User: How can a nanobody grip a surface where hydrophobic side chains lie among charges and exposed backbone? My target is a thioredoxin family protein from Gammaproteobacteria.

Target: MKKIRIYVRRGCHLCERLLEELMPLVRDQMLLDVVDIESRSEWKEKFKTQIPVVEYEGKFVCRYKLDVSAIRRILANLGES

Starting nanobody: QVQLVESGGGLVQPGGSLRLSCAASGFTISDYNMIWVRQAPGKGPEWIAYIFAVGITARDDSTKGRFTISRDNAKNTLYLQMTSLKPEDTALYYCAREGTEYDGRLYRGPGTQVTVSS

Backbone model:
């Protein structure tokens, strides 16, 4: 099952809201890989306070607010060989 | 070896409150995404609350503000605090451990029944 990564930190209300919108869209189709940027210095330096960030297969998808159209395009392509 | 056991369900009047518990063994709950799910007779499962390994939560809109997921990592136990209960909240409630990219198996408990009726 494919995973989608979300970079967050604790106490981030924007992160919580984005995850609440994302969860029902990808349930049963993708794994939610939620990572805390404070756990690695390279993430903390790269993202700083510019979170949440959604990443798929190493590529940027959206930040701050969920891009529902981008997510639906990813989901539409999951069934292709 | 992985085991989840729910408790705290029962019969409650509309407007009432319940706290559900999910005791986990065979794994450390703070290493995984954990979920509360409910299923009413004749309906599909409904994921109502998520707590991610990092400690951030996400809740379904229909129960947002009324249901709160939490965990006690020292007791390896997941909780669901339910308030302002409505008859439509009547369901079997169970906790689940989400799979990983290396082990996609979802582990769940047998559930605890919540019945909201006058």
């Amino acid at each position: 099952m494919k995973k989608i990564r979300i970079y967050v930190r604790r106490g981030c209300h924007l992160c919580e809201r984005l995850l609440e919108e994302l969860m029902p869209l990808v349930r049963d189709q993708m794994l939610l890989d939620v990572v805390d940027i404070e756990s690695r210095s390279e993430w903390k330096e790269k993202f700083k306070t510019q979170i949440p960030v959604v990443e798929y297969e190493g590529k940027f998808v959206c930040r701050y607010k969920l891009d529902v159209s981008a997510i639906r395009r990813i989901l539409a392509n999951l069934g292709e060989s | 070896q992985v085991q989840l056991v729910e408790s705290g369900g029962g019969l409650v009047q509309p407007g009432g409150s319940l706290r559900l518990s999910c005791a986990a063994s065979g794994f450390t709950i703070s290493d995984y995404n954990m979920i509360w799910v409910r299923q009413a007779p004749g309906k599909g499962p409904e994921w109502i609350a998520y707590i991610f390994a990092v400690g951030i939560t996400a809740r379904d809109d229909s129960t947002k503000g009324r249901f709160t997921i939490s965990r006690d990592n020292a007791k390896n136990t997941l909780y669901l605090q339910m308030t302002s209960l409505k008859p439509e909240d009547t369901a079997l409630y169970y906790c689940a451990r989400e799979g990983t990219e290396y082990d996609g198996r979802l582990y769940r408990g047998p559930g605890t029944q919540v019945t909201v009726s006058s």

Advisor: It has to cover nonpolar residues such as the target's L19, L32 and V34 without stranding nearby polar groups away from water. Every structure and binding change here is computed, not measured.

User: The binder's F52, in CDR2, rests against those three residues. Does F52→L retain less predicted affinity than the starting baseline?

Advisor: Yes, far less. No reliable pose emerges, so I can only infer that leucine cannot replace the ring's broad surface.

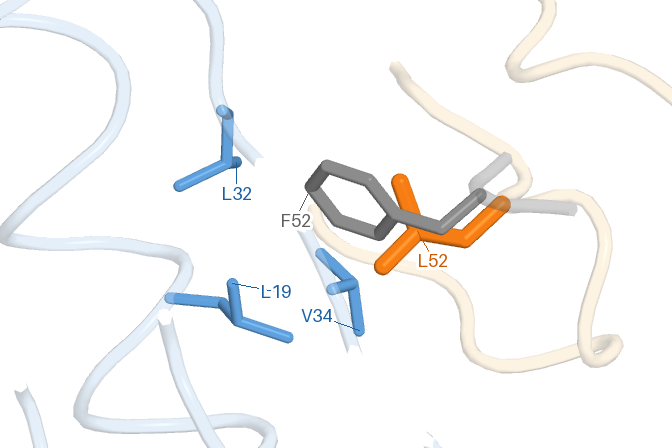
F52→L beside target L19, L32 and V34, with the old side chain gray, the new one orange and target residues blue. The close-ups each come from a single predicted structure, whose polar contacts are dashed; a bond that most other predictions lack is treated as absent in the text.

User: How does F52→V, at that same patch, affect the computed favourability of binding?

Advisor: It goes down sharply, again without a dependable pose. Valine is smaller still and probably falls short of the patch.

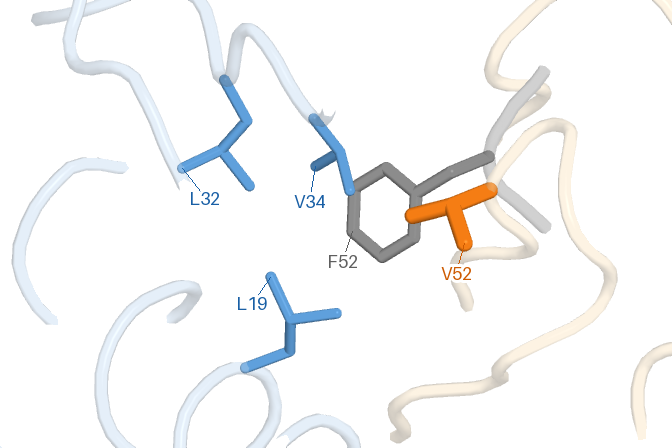
F52→V with target L19, L32 and V34.

User: In CDR3, E98 lies against target L31. What is the expected affinity change for E98→Q?

Advisor: An increase, making this variant the baseline. Q98 keeps that contact and hydrogen-bonds to the target's M30 backbone, while binder P45 gains a backbone hydrogen bond to target R27. A neutral amide probably suits this spot because it can donate to a carbonyl, which charged glutamate cannot.

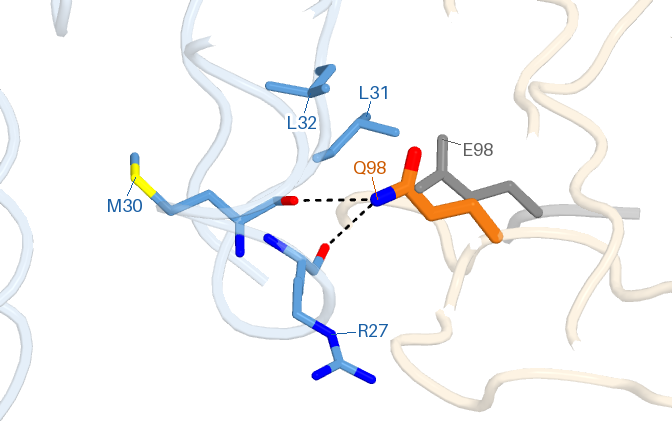
E98→Q with target R27, M30, L31 and L32.

User: N33, in CDR1, hydrogen-bonds to the target's L32 backbone. Does N33→F leave less predicted affinity?

Advisor: Yes, less. The ring reaches target M23 but cannot make that bond, and binder Q98 switches its backbone partner from target M30 to L32. The added packing apparently fails to compensate.

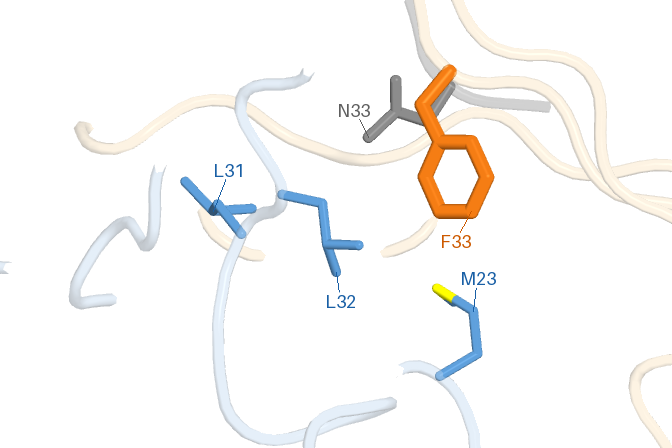
N33→F with target M23, L31 and L32.

User: What does F52→M, replacing the ring over target L19, L32 and V34, do to modelled binding favourability?

Advisor: It falls steeply, with no trustworthy pose. Being hydrophobic seems insufficient here.

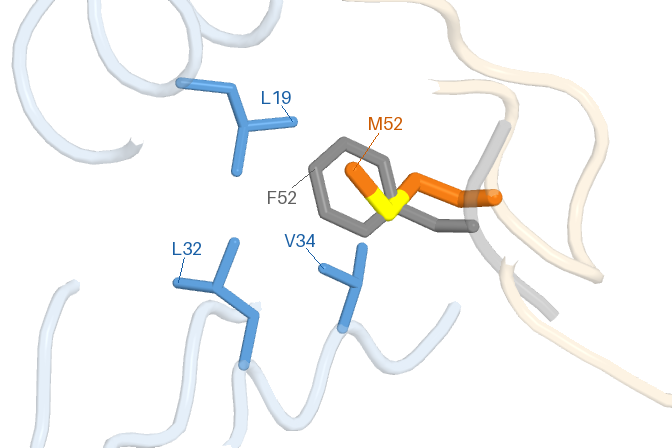
F52→M with target L19, L32 and V34.

User: Binder Q98 touches target L31 and bonds to the M30 backbone. What affinity change is expected for Q98→H?

Advisor: A decrease. Histidine trades both contacts for a hydrogen bond to the target's R27 backbone, and binder P45 loses its bond to that residue. The stiffer ring may be unable to follow glutamine's path.

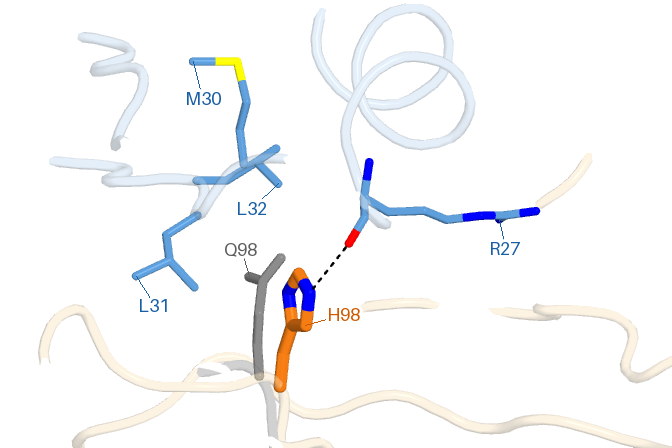
Q98→H with target R27, M30, L31 and L32.

User: I56, in CDR2, touches target V8, while Y102, in CDR3, has no lasting contact. Does I56→L + Y102→D retain less predicted affinity?

Advisor: No, it holds more and becomes the baseline. L56 reaches target V8, E16 and L19, while D102 has no steady partner. The pose shifts: binder Y50 replaces N33 in bonding to the target's L32 backbone, and framework W47 trades target R27 for M1 and L31. Leucine's shape may fit better, but neither mutation can be credited alone.

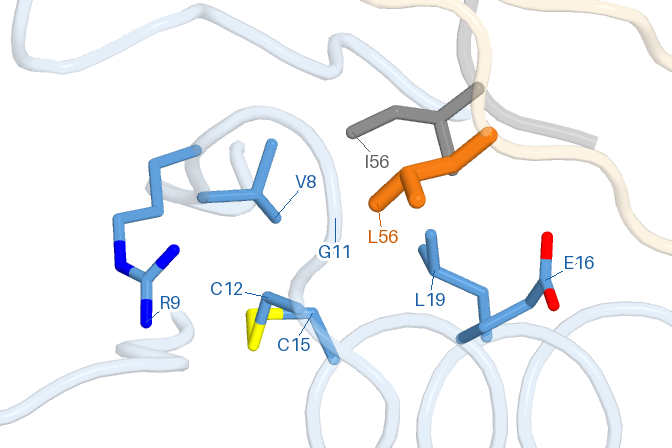
I56→L with target residues including V8, E16 and L19.

User: On this baseline, F52 still covers target L19, L32 and V34. How does F52→V affect computed binding favourability now?

Advisor: It drops greatly. Valine reaches only V34 of the three, which suggests it leaves the patch underfilled.

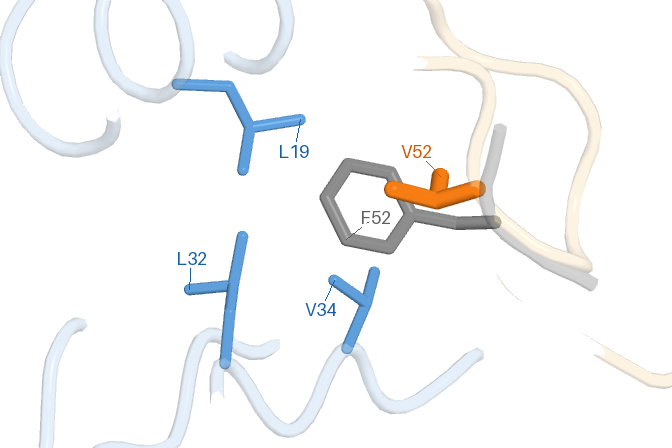
F52→V with target L19, L32 and V34.

User: Binder T57 bonds through its backbone to target E16. What affinity change is expected when it changes along with that ring, in F52→M + T57→M?

Advisor: A large decrease. M57 keeps the backbone bond, but M52 misses target L32, and binder Y50 loses its bond there. Losing the ring is the likelier cause, given methionine's earlier result alone.

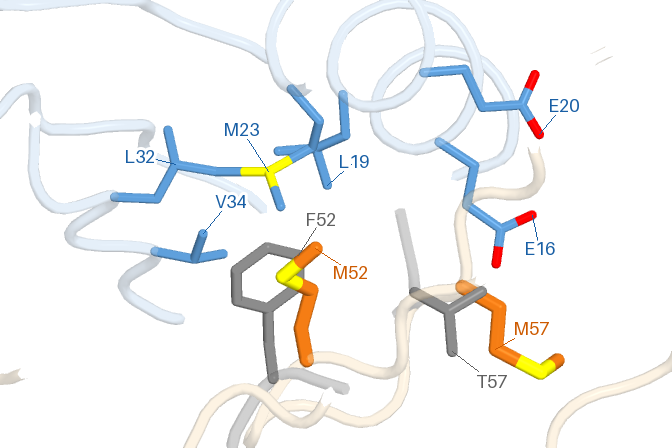
F52→M + T57→M with target residues including E16, L19, L32 and V34.

User: F52→Y adds a hydroxyl to the ring on that hydrophobic patch. Is predicted affinity lower?

Advisor: Yes, far lower. Tyrosine keeps all three contacts and adds target M23, so its own contacts don't explain the drop. Binder W47 loses target M1, D28 and L31. Perhaps the hydroxyl is costly to bury or nudges the interface out of place.

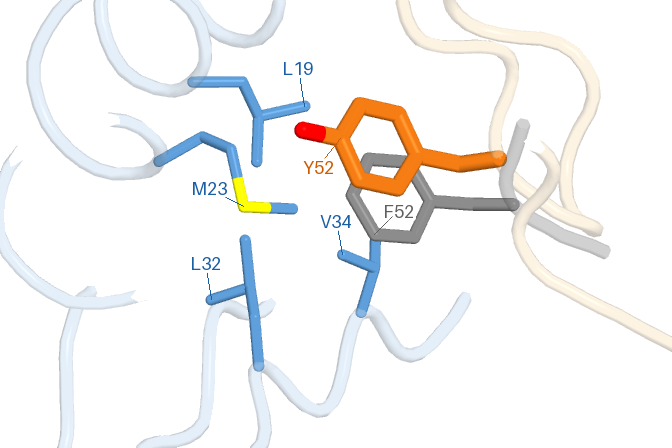
F52→Y with target L19, M23, L32 and V34.

User: Binder L56 sits against target V8, E16 and L19. How does L56→E affect modelled binding favourability?

Advisor: It goes down a long way. Glutamate only grazes target V8 through G11. Binder T57 loses its backbone bond to target E16, and binder R59 its salt bridge to target E20. That acidic helix plausibly repels the new charge.

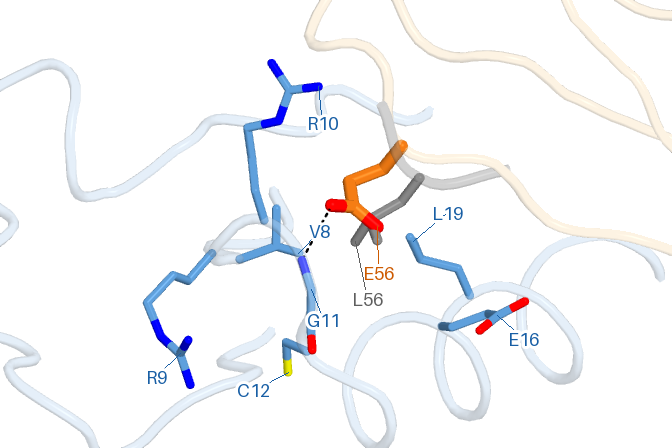
L56→E with target residues including V8, R10, E16 and L19.

User: A58, in CDR2, touches target L19 and M23. What is the expected affinity change for A58→I?

Advisor: A decrease. Isoleucine adds target E20, but the pose moves and binder W47 loses target M1, D28 and L31. Extra bulk against the helix may lever the framework away.

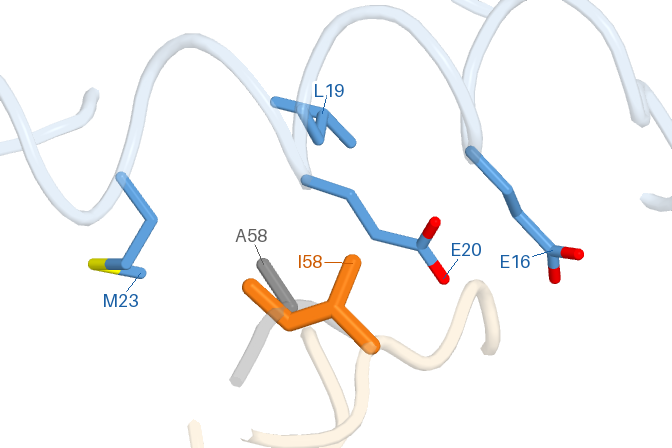
A58→I with target E16, L19, E20 and M23.

User: A58→F + Q98→E changes that same alanine and the glutamine, which now bonds to the target's L32 backbone. Does less predicted affinity remain?

Advisor: Yes, much less. In a shifted pose, F58 meets target E20, M23 and P24, while E98 has no stable contact. Crowding and the lost hydrogen bond could both contribute.

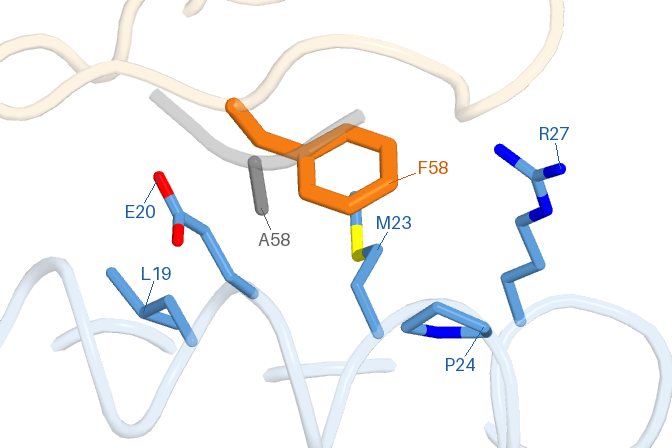
A58→F with target L19, E20, M23, P24 and R27.

User: Binder Y50 touches target M23 and L32 and bonds to the latter's backbone, while A58 meets target L19 and M23. How does Y50→M + A58→N affect computed binding favourability?

Advisor: It falls heavily, leaving no credible pose. Methionine lacks tyrosine's ring and hydroxyl, and asparagine brings polarity to a nonpolar contact. Either could be responsible.

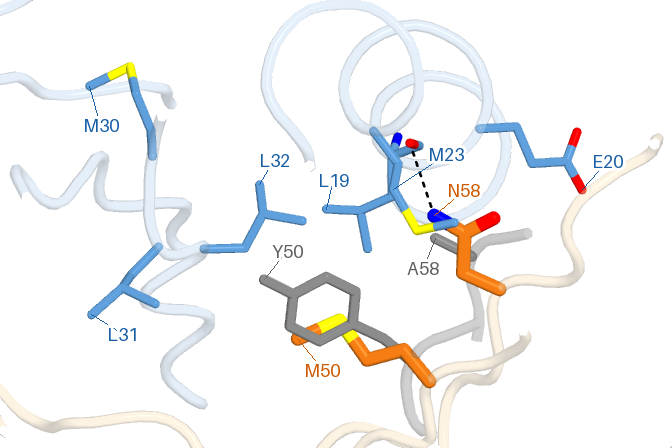
Y50→M + A58→N with target residues including L19, M23 and L32.

User: Binder V54 lies against target V8, R9, R10 and D36, and F52 covers its usual patch. What affinity change is expected for F52→M + V54→Y?

Advisor: A large decrease, with no reliable pose. Since F52→M alone fares similarly on an earlier baseline, this says little about tyrosine at 54.

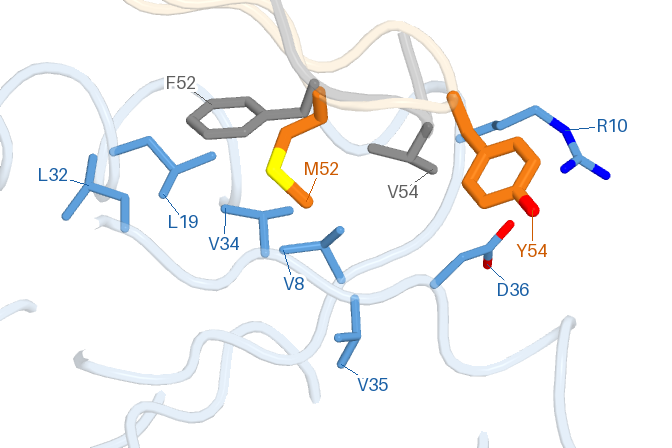
F52→M + V54→Y laid onto the earlier design's pose, with target residues including V8, R10, L32 and D36.

User: Q98→M removes the amide that bonds to the target's L32 backbone. Does this variant retain less predicted affinity?

Advisor: No, it holds more and is the new baseline. M98 lies against target K3, L31, L32 and D33. Binder W47 adds target R27 and M30, and binder L106 reaches target L31. Broad packing by a flexible, uncharged chain apparently outweighs the hydrogen bond.

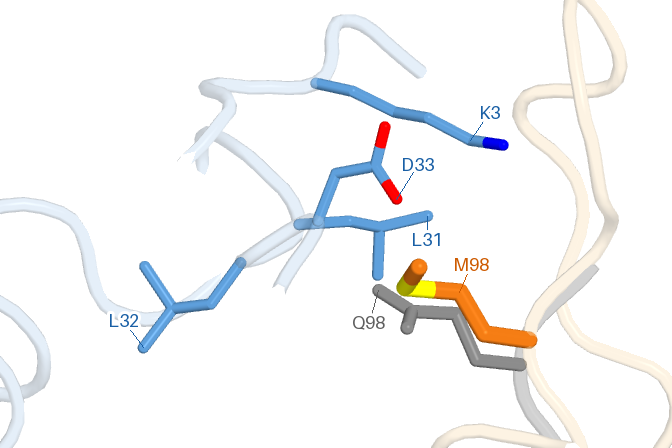
Q98→M with target K3, L31, L32 and D33.

User: With M98 in place, how does F52→L, over target L19, L32 and V34, affect modelled binding favourability?

Advisor: It goes down sharply. Leucine misses target L32, and binder Y50 loses its bond to that backbone. The ring may help seat its neighbour as well as fill the patch.

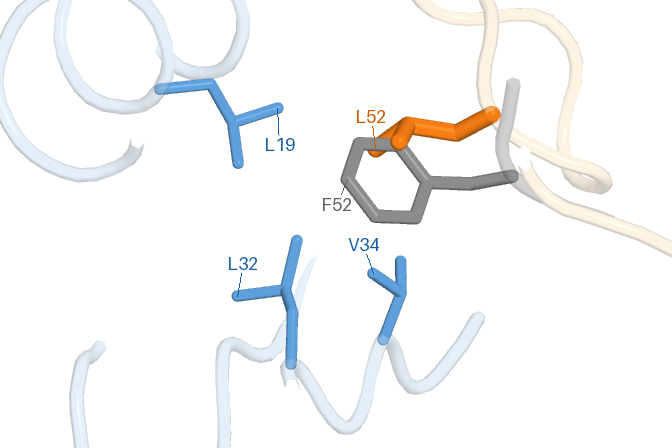
F52→L with target L19, L32 and V34.

User: What affinity change is expected for M98→E, given methionine's contacts with target K3 and L31 through D33?

Advisor: A decrease. Glutamate keeps only target L31, and binder W47 loses target M1 and M30. A carboxylate probably prefers water to lying along this strand.

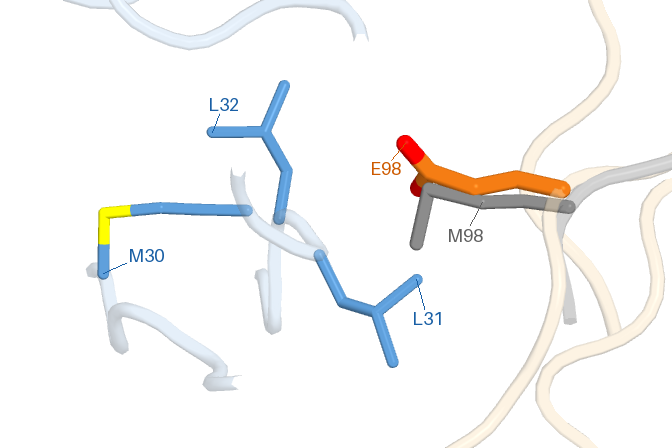
M98→E with target M30, L31 and L32, the old binder laid onto the new pose.

User: Which design comes out best overall?

Advisor: The one carrying I56→L + E98→M + Y102→D, which has a confidently modelled interface and is predicted to bind far better than the start.

Its sequence: QVQLVESGGGLVQPGGSLRLSCAASGFTISDYNMIWVRQAPGKGPEWIAYIFAVGLTARDDSTKGRFTISRDNAKNTLYLQMTSLKPEDTALYYCARMGTEDDGRLYRGPGTQVTVSS

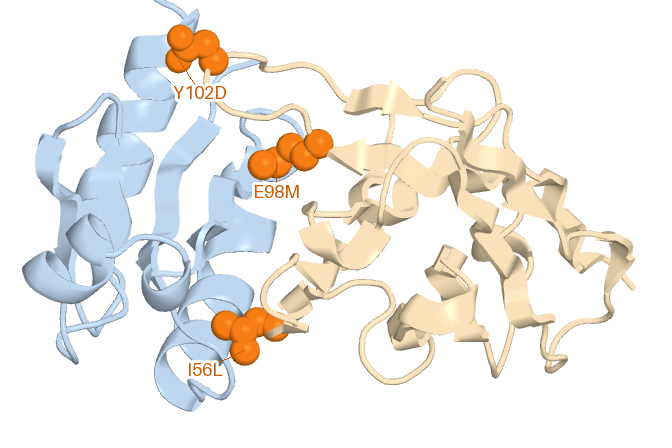
The whole final complex, target pale blue and binder pale orange, with side chains that differ from the start as orange spheres.

User: So what does this target want from a binder?

Advisor: Above all, the predictions favour phenylalanine at binder position 52, covering target L19, L32 and V34. Leucine, valine, methionine and even tyrosine fare far worse. They also favour a nonpolar side chain such as leucine at 56, a small alanine at 58 against the helix, and a flexible, uncharged residue at 98 along the strand, with methionine ahead of glutamine.

Around that core, binder N33 and Y50 hydrogen-bond to the target's V34 and L32 backbones, and framework W47 covers the adjoining loop. Binder R59 and D60 form salt bridges with target E20 and R27, though neither they nor W47 are tested by mutation.

The predictions argue against negative charge at 56 or 98, histidine at 98, bulk at 58, and trading the binder's N33 amide for phenylalanine.